The target is tRNA (guanine-N(7)-)-methyltransferase from Marinobacter nauticus.

Target sequence: MTDQNETQDTNPVTTRRGVRSFVLRQGRMTEGQKKAFDRNWAKYGLSRDNGMIDPREVFGRDNMLNLEIGFGMGKSLADMAEAAPEQDFIGVEVHLPGVGALLKEVESRGLENVRVYSIDANDVIDLCLPDACLDRVMVFFPDPWHKKKHHKRRLIQPEFVQRIRHKLRVGGILHLATDWENYAEHMLEVMSASEGFANTQEQGGYSPKPDDRPITKFEKRGESLGHGVWDLLFYRTN

Starting binder: MSADLTPEEQRRLNRMLSVFATSYKSKFTPEKLAALQAQGEQAVKDYPDPSDLVKALIKAVKRFAK

Predicted starting complex, target first:
Amino acid sequence: MTDQNETQDTNPVTTRRGVRSFVLRQGRMTEGQKKAFDRNWAKYGLSRDNGMIDPREVFGRDNMLNLEIGFGMGKSLADMAEAAPEQDFIGVEVHLPGVGALLKEVESRGLENVRVYSIDANDVIDLCLPDACLDRVMVFFPDPWHKKKHHKRRLIQPEFVQRIRHKLRVGGILHLATDWENYAEHMLEVMSASEGFANTQEQGGYSPKPDDRPITKFEKRGESLGHGVWDLLFYRTN
Amino acid sequence: MSADLTPEEQRRLNRMLSVFATSYKSKFTPEKLAALQAQGEQAVKDYPDPSDLVKALIKAVKRFAK
């Protein structure tokens, strides 16, 4: 009588199926993205294994520091970094094609003010960034998890927002954008109740789109079809 | 020295102003930026509490961005 779980396909298949599903959801890089990743990771990549960074050492200067969580294919991050060479940008993305695409863009544009984490944003916030090191955090178009039973999966929750708070300087901004109205309402509710944050809009509510947020291809199509985008800008008060 | 900010105070002010002004970059002329800077320097002296300072700076940024 021995515990031979490896001989039962049901148990190993369930475990292996979960692992395979995770890998498939990560997607595959194109040849160009993979080559850009391989060429550029040493220069632009940040690793969890490096532990807590000192952004002044990473960038060689002590300027306005921005974090984008979930930068997708990286066009908006690259556009913002190119438009503001005096500012520094850290991007966080788990989707490897997105990381590869960003690295291709920063290489081709010759950008020096971008660094990239290819790991879970919670690990970056909790393990990699000093308190009060960020001037702006941006979360653009996070997954809305539109079905009510999935709302606990939404990234923007009170505890996550408090972890972001501690990484922002006093006066630093958390900028949220979504094209899903129910999620915008949730974001406003969470942020309005969050200790240590205040709305940049005196009357409350949503912000006009800030000049520095680029309009995406997807957002342009939405405006053409009457879709709205909601921006929220809150600042750390204490 | 009572009229001048310390280097640390100046860095803090510059960071706060840069953060807010970035969102309204297209609405600032050089003259408005200079006025905002001067008002920010005074606000650091007037508002030792960081929360009060941030509120004053946001109000100033919005006023100059109109």

All structures and changes in binding described here are computed predictions, not measurements.

## Variant 1

The starting binder is the first working design. What does R11E+F20H+S23P do in its helix 1?

Result: The variant underperforms badly in silico and is dropped. Originally, F20 rests against target I173 and Y235, and the S23 backbone hydrogen-bonds to target D211. The variant cannot be placed reliably, so its contacts are unknown. Proline may distort the helix, but no swap is tested alone.

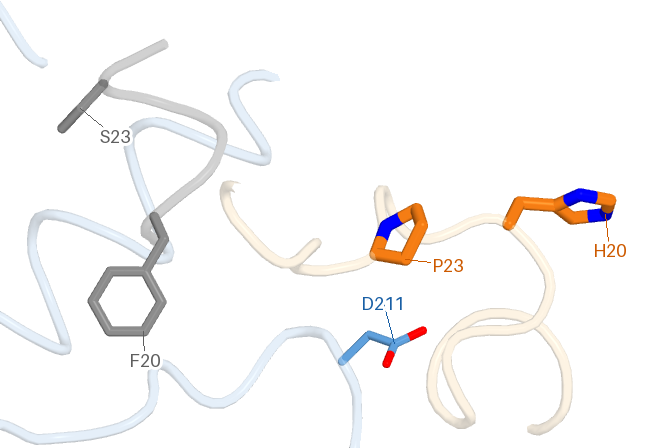
S23P and F20H with target D211, the old binder overlaid on the new pose (old side chains gray, new orange, target residues blue). Throughout, dashed lines are the polar contacts of just the one model drawn; a bond that most other predictions lack is treated as absent in the text.

## Variant 2

How does R15L+V19Y+S51Y+V54W, spanning helices 1 and 3, fare?

Result: It falls far behind in silico, with no dependable binding geometry. Leucine cannot form R15's salt bridges to target D62 and D135. Large rings may also crowd the sites where V19 meets target M64 and I173, and V54 meets target V170, G171 and Y235.

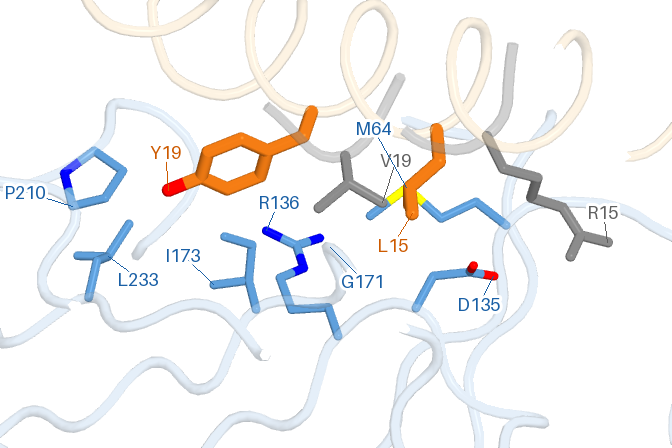
R15L and V19Y with target M64, D135, I173 and neighbors.

## Variant 3

What follows from R15Q+I58F?

Result: The pair underperforms in silico. F58 keeps target Y235 and adds T200, but Q15 trades arginine's salt bridges and hydrogen bonds for contact with target M64, and the binder shifts. This suggests that arginine helps anchor helix 1.

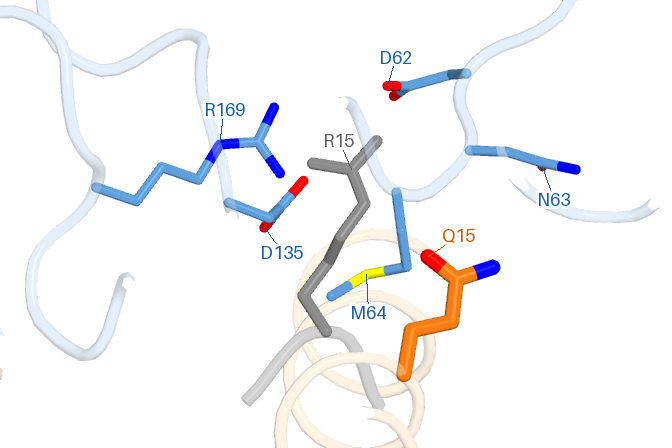
R15Q with target D62, N63, M64, D135 and R169.

## Variant 4

How does S23L+I58V compare?

Result: It outperforms by a wide margin in silico and becomes the working design. L23 retains serine's backbone bond to target D211 and adds nonpolar contact with target I173, P210 and L233. V58 touches target Y235 as isoleucine does. Covering the hydrophobic patch plausibly helps, though the swaps are not separated.

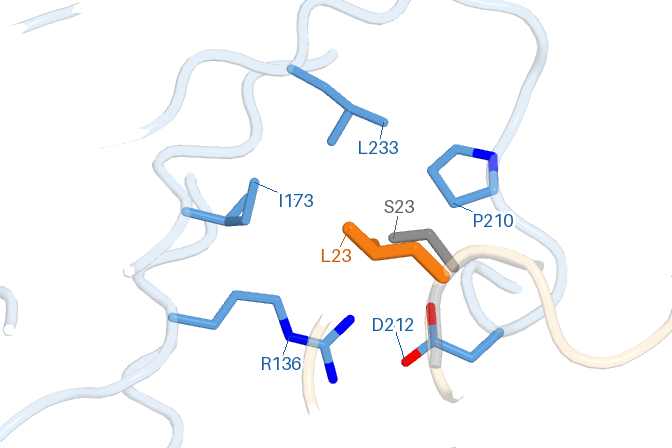
S23L with target R136, I173, P210, D212 and L233.

## Variant 5

What is the effect of R11H+L23Q+Y24L+S51L?

Result: In silico, the variant underperforms severely, and its placement is uncertain. Polar glutamine may suit L23's hydrophobic patch poorly, and leucine lacks the hydroxyl with which S51 bonds to the target T237 backbone. R11 and Y24 have only marginal contacts to lose.

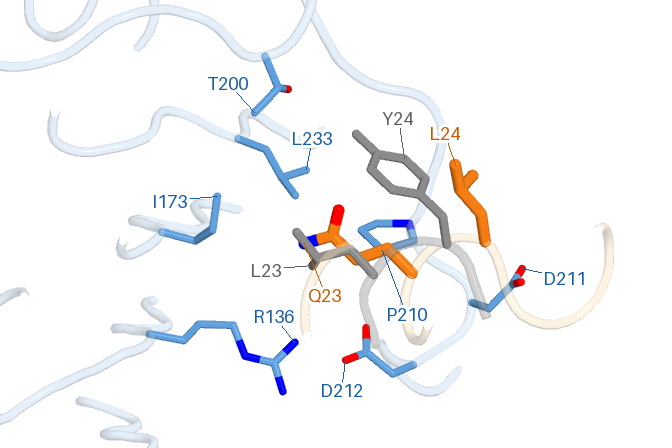
L23Q and Y24L with target I173, P210, D211, L233 and neighbors.

## Variant 6

Where does M16A+L23I+Y24H, all in helix 1, rank?

Result: It ranks far below the working design in silico. I23 reaches the same patch as leucine but loses the backbone bond to target D211, perhaps because it branches nearer the main chain. A16 gives up methionine's contact with target V170, while position 24 stays peripheral.

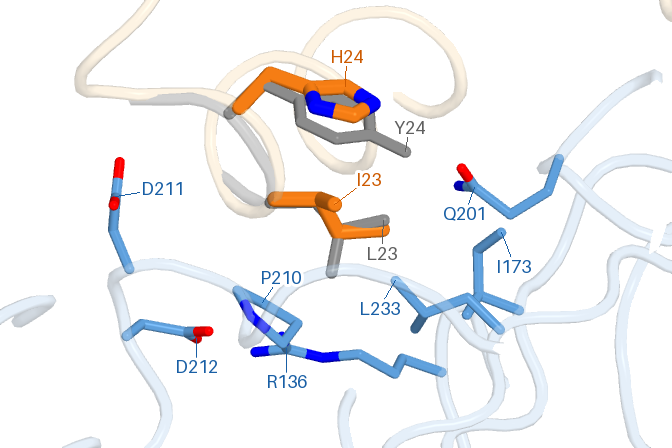
L23I and Y24H with target I173, P210, D211, L233 and neighbors.

## Variant 7

How does helix 1 respond to R11K+R12F+M16T+T22S?

Result: The variant slightly outperforms in silico, and all four swaps carry forward. K11 forms a salt bridge with target D62, which arginine only grazes. Previously unengaged, position 12 takes over target V170 from M16, while T16 hydrogen-bonds to target R169. S22 keeps threonine's bond to target Q87 and adds one to D212. Any of these could contribute.

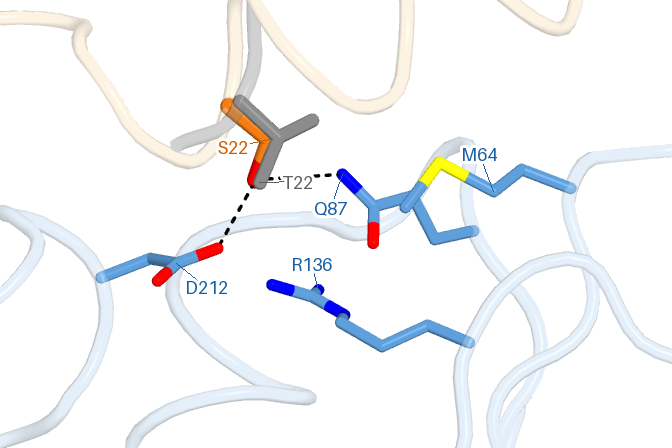
T22S with target M64, Q87, R136 and D212.

## Variant 8

What happens with F20L+K27S+S51Y?

Result: This set underperforms in silico. F20 lies against target I173 and T200, whereas L20 hardly reaches I173, so a ring may fit better here. Y51 touches target T237 without serine's hydrogen bond. Position 27 remains at the fringe.

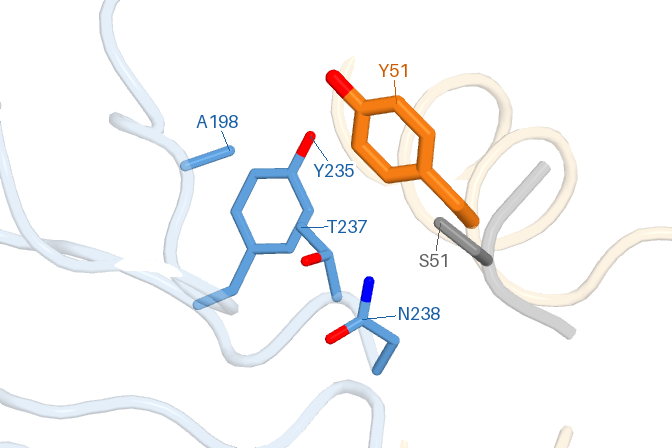
S51Y with target A198, Y235, T237 and N238.

## Variant 9

What does K59Y+K62H do in helix 3?

Result: It roughly ties in silico and is not kept. H62 improves on lysine's glancing contact, hydrogen-bonding to the target T200 backbone and touching E202, which position 59 still only brushes. Losses elsewhere, including T16's bond to target R169, may cancel the gain.

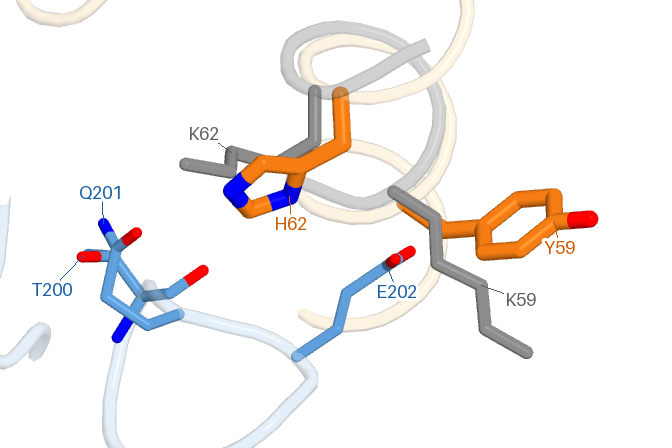
K62H and K59Y with target T200, Q201 and E202.

## Variant 10

How does V19N+L23Y+S26Y+K55V perform?

Result: It underperforms heavily in silico. N19 adds hydrogen bonds to target D135, R136 and G171, and Y23 to target R136 and H175. However, Y26 and its neighbor K25 no longer bond to target D211, and V55 loses lysine's contact with target T237. The new bonds may not repay the cost of burying polar groups and loosening the hold on that D211 loop.

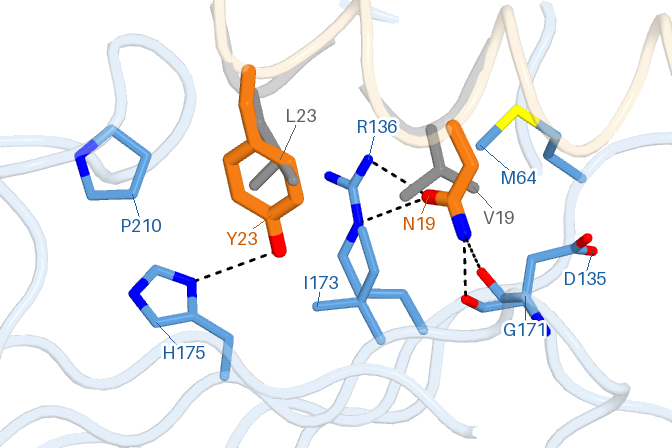
L23Y and V19N with target D135, R136, G171, H175 and neighbors.

## Variant 11

What comes of L23Y+V54F?

Result: The pair greatly underperforms in silico. Y23 keeps leucine's partners and bonds to target H175, while F54 loses valine's contact with target V170, as does binder F12. The contacts hardly explain so large a drop, though the rings may be too bulky.

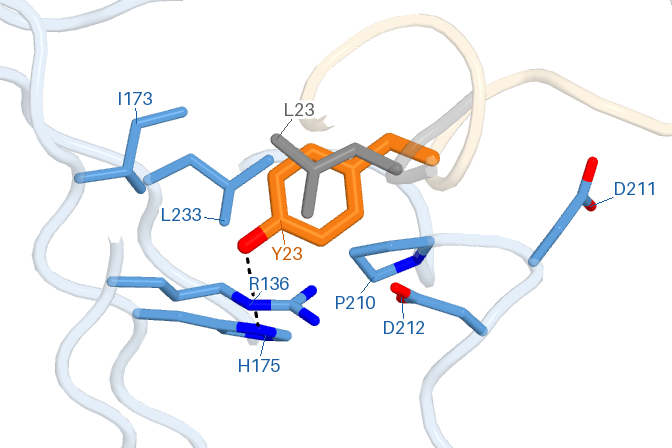
L23Y with target I173, H175, P210, L233 and neighbors.

## Variant 12

Where does S18D+V19T+F20H, in helix 1, stand?

Result: It outperforms in silico and becomes the working design. H20 keeps a ring against target I173, meets Y235 in place of T200, and adds a hydrogen bond to the target G171 backbone. T19, shaped like valine, retains target M64 and I173, and D18 has no lasting contact. Binder K59 also gains a salt bridge to target E202. The added polar pairings may help, but no single swap can be credited.

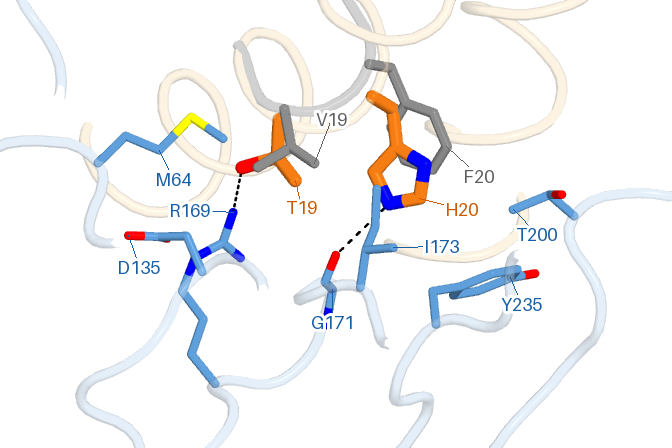
V19T and F20H with target M64, G171, I173, Y235 and neighbors.

## Variant 13

What does H20F+S51A+V54A+V58M yield?

Result: Performance is about level in silico, so the working design stays. F20 and A51 replace hydrogen bonds to target G171 and T237 with simple packing. A54 retains only target Y235, while the longer M58 adds target T200. Either these changes offset one another or the lost bonds matter little.

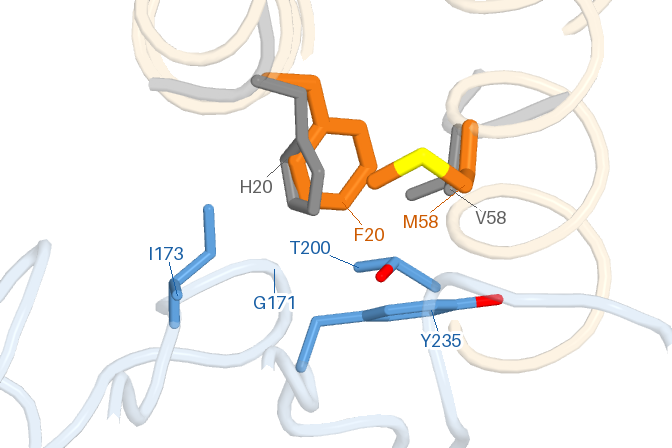
H20F and V58M with target G171, I173, T200 and Y235.

## Variant 14

How does T16I+H20Y fare?

Result: In silico, it underperforms. I16 gains contact with target G171, and Y20 preserves histidine's bond to that residue. Yet Y20 and binder K55 both lose target Y235, and T19 leaves target I173. The larger ring may disturb the surrounding fit.

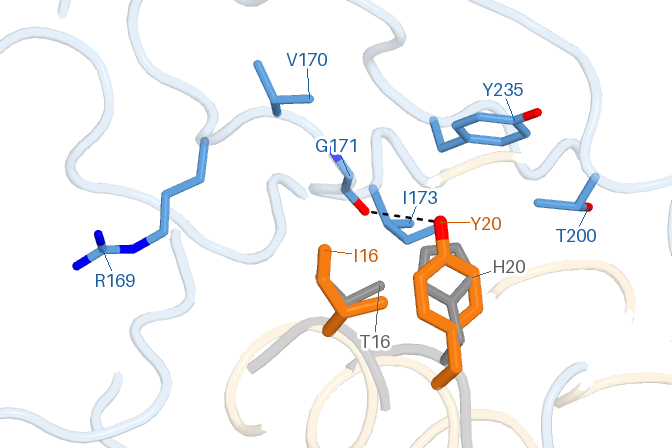
H20Y and T16I with target G171, I173, Y235 and neighbors.

## Variant 15

What is the outcome of K27N+V54M?

Result: The variant narrowly underperforms in silico. N27, like lysine, only skims target D211, and M54 keeps valine's partners. Nearby, S51 loses its bond to target T237 and K55 loses target Y235 and T237, suggesting that methionine nudges helix 3.

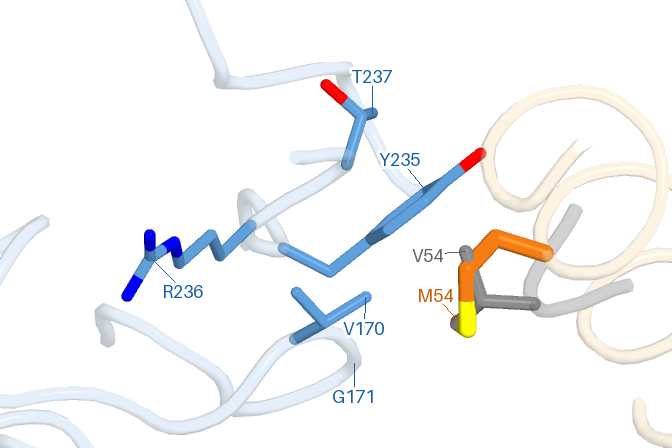
V54M with target V170, G171, Y235, R236 and T237.

## Variant 16

What happens when L23S+V58I restores two starting residues?

Result: It roughly matches the working design in silico and is not adopted. S23 gives up the hydrophobic patch but keeps its backbone bond to target D211 and adds one to D212. S22 gains a bond to target R136, and I58 still meets target Y235. These new bonds may compensate, and the large benefit in variant 4 apparently depends on the surrounding sequence.

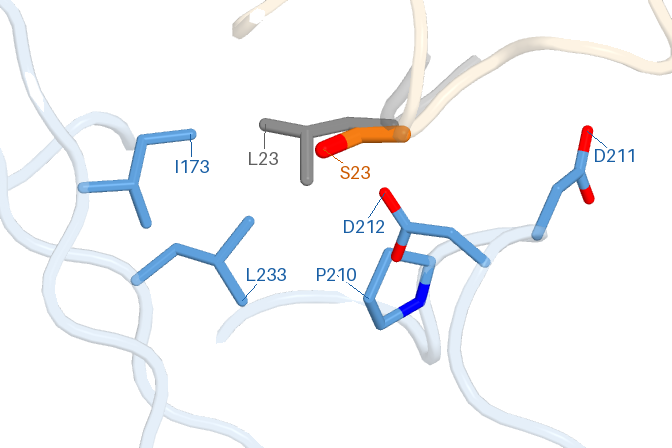
L23S with target I173, P210, D211, D212 and L233.

## The final design

The best design is variant 12, which far outperforms the start in silico and carries R11K+R12F+M16T+S18D+V19T+F20H+T22S+S23L+I58V.

Final binder: MSADLTPEEQKFLNRTLDTHASLYKSKFTPEKLAALQAQGEQAVKDYPDPSDLVKALVKAVKRFAK

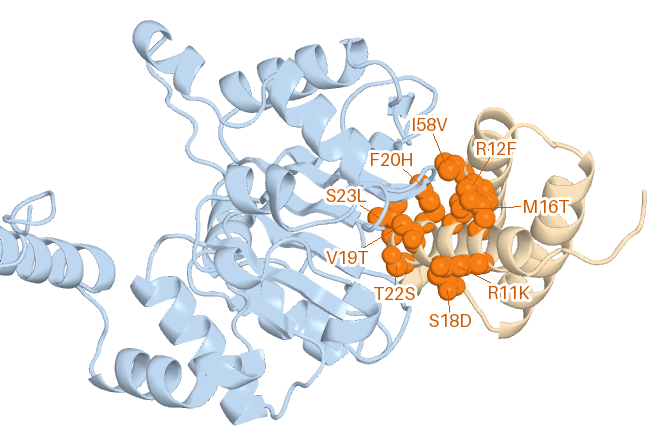
The final complex, with the target pale blue, the binder pale orange and side chains that differ from the start as orange spheres.

## What this target wants

Every variant combines swaps, so preferences at single positions are inferences. In helix 1, the predictions favor positive charge facing the target's acidic loops: R15 for target D62 and D135, supported by K11 at D62. They favor compact valine or threonine at 19 and histidine or phenylalanine at 20, both against target I173. Binder positions 23, 25 and 26 hydrogen-bond to target D211, with serine suiting 26. Leucine at 23 also covers target I173, P210 and L233, although serine can serve in a suitable background.

In helix 3, the predictions favor a small residue at 51 beside target T237, valine or alanine at 54 and an aliphatic side chain at 58 against target Y235. K55 and K59 add contacts with target Y235 and E202, respectively.

The predictions disfavor variants that remove R15, place leucine or tyrosine at 20, put proline, glutamine, isoleucine or tyrosine at 23, or enlarge 51 or 54. Extra bulk and extra hydrogen bonds do not by themselves improve predicted binding.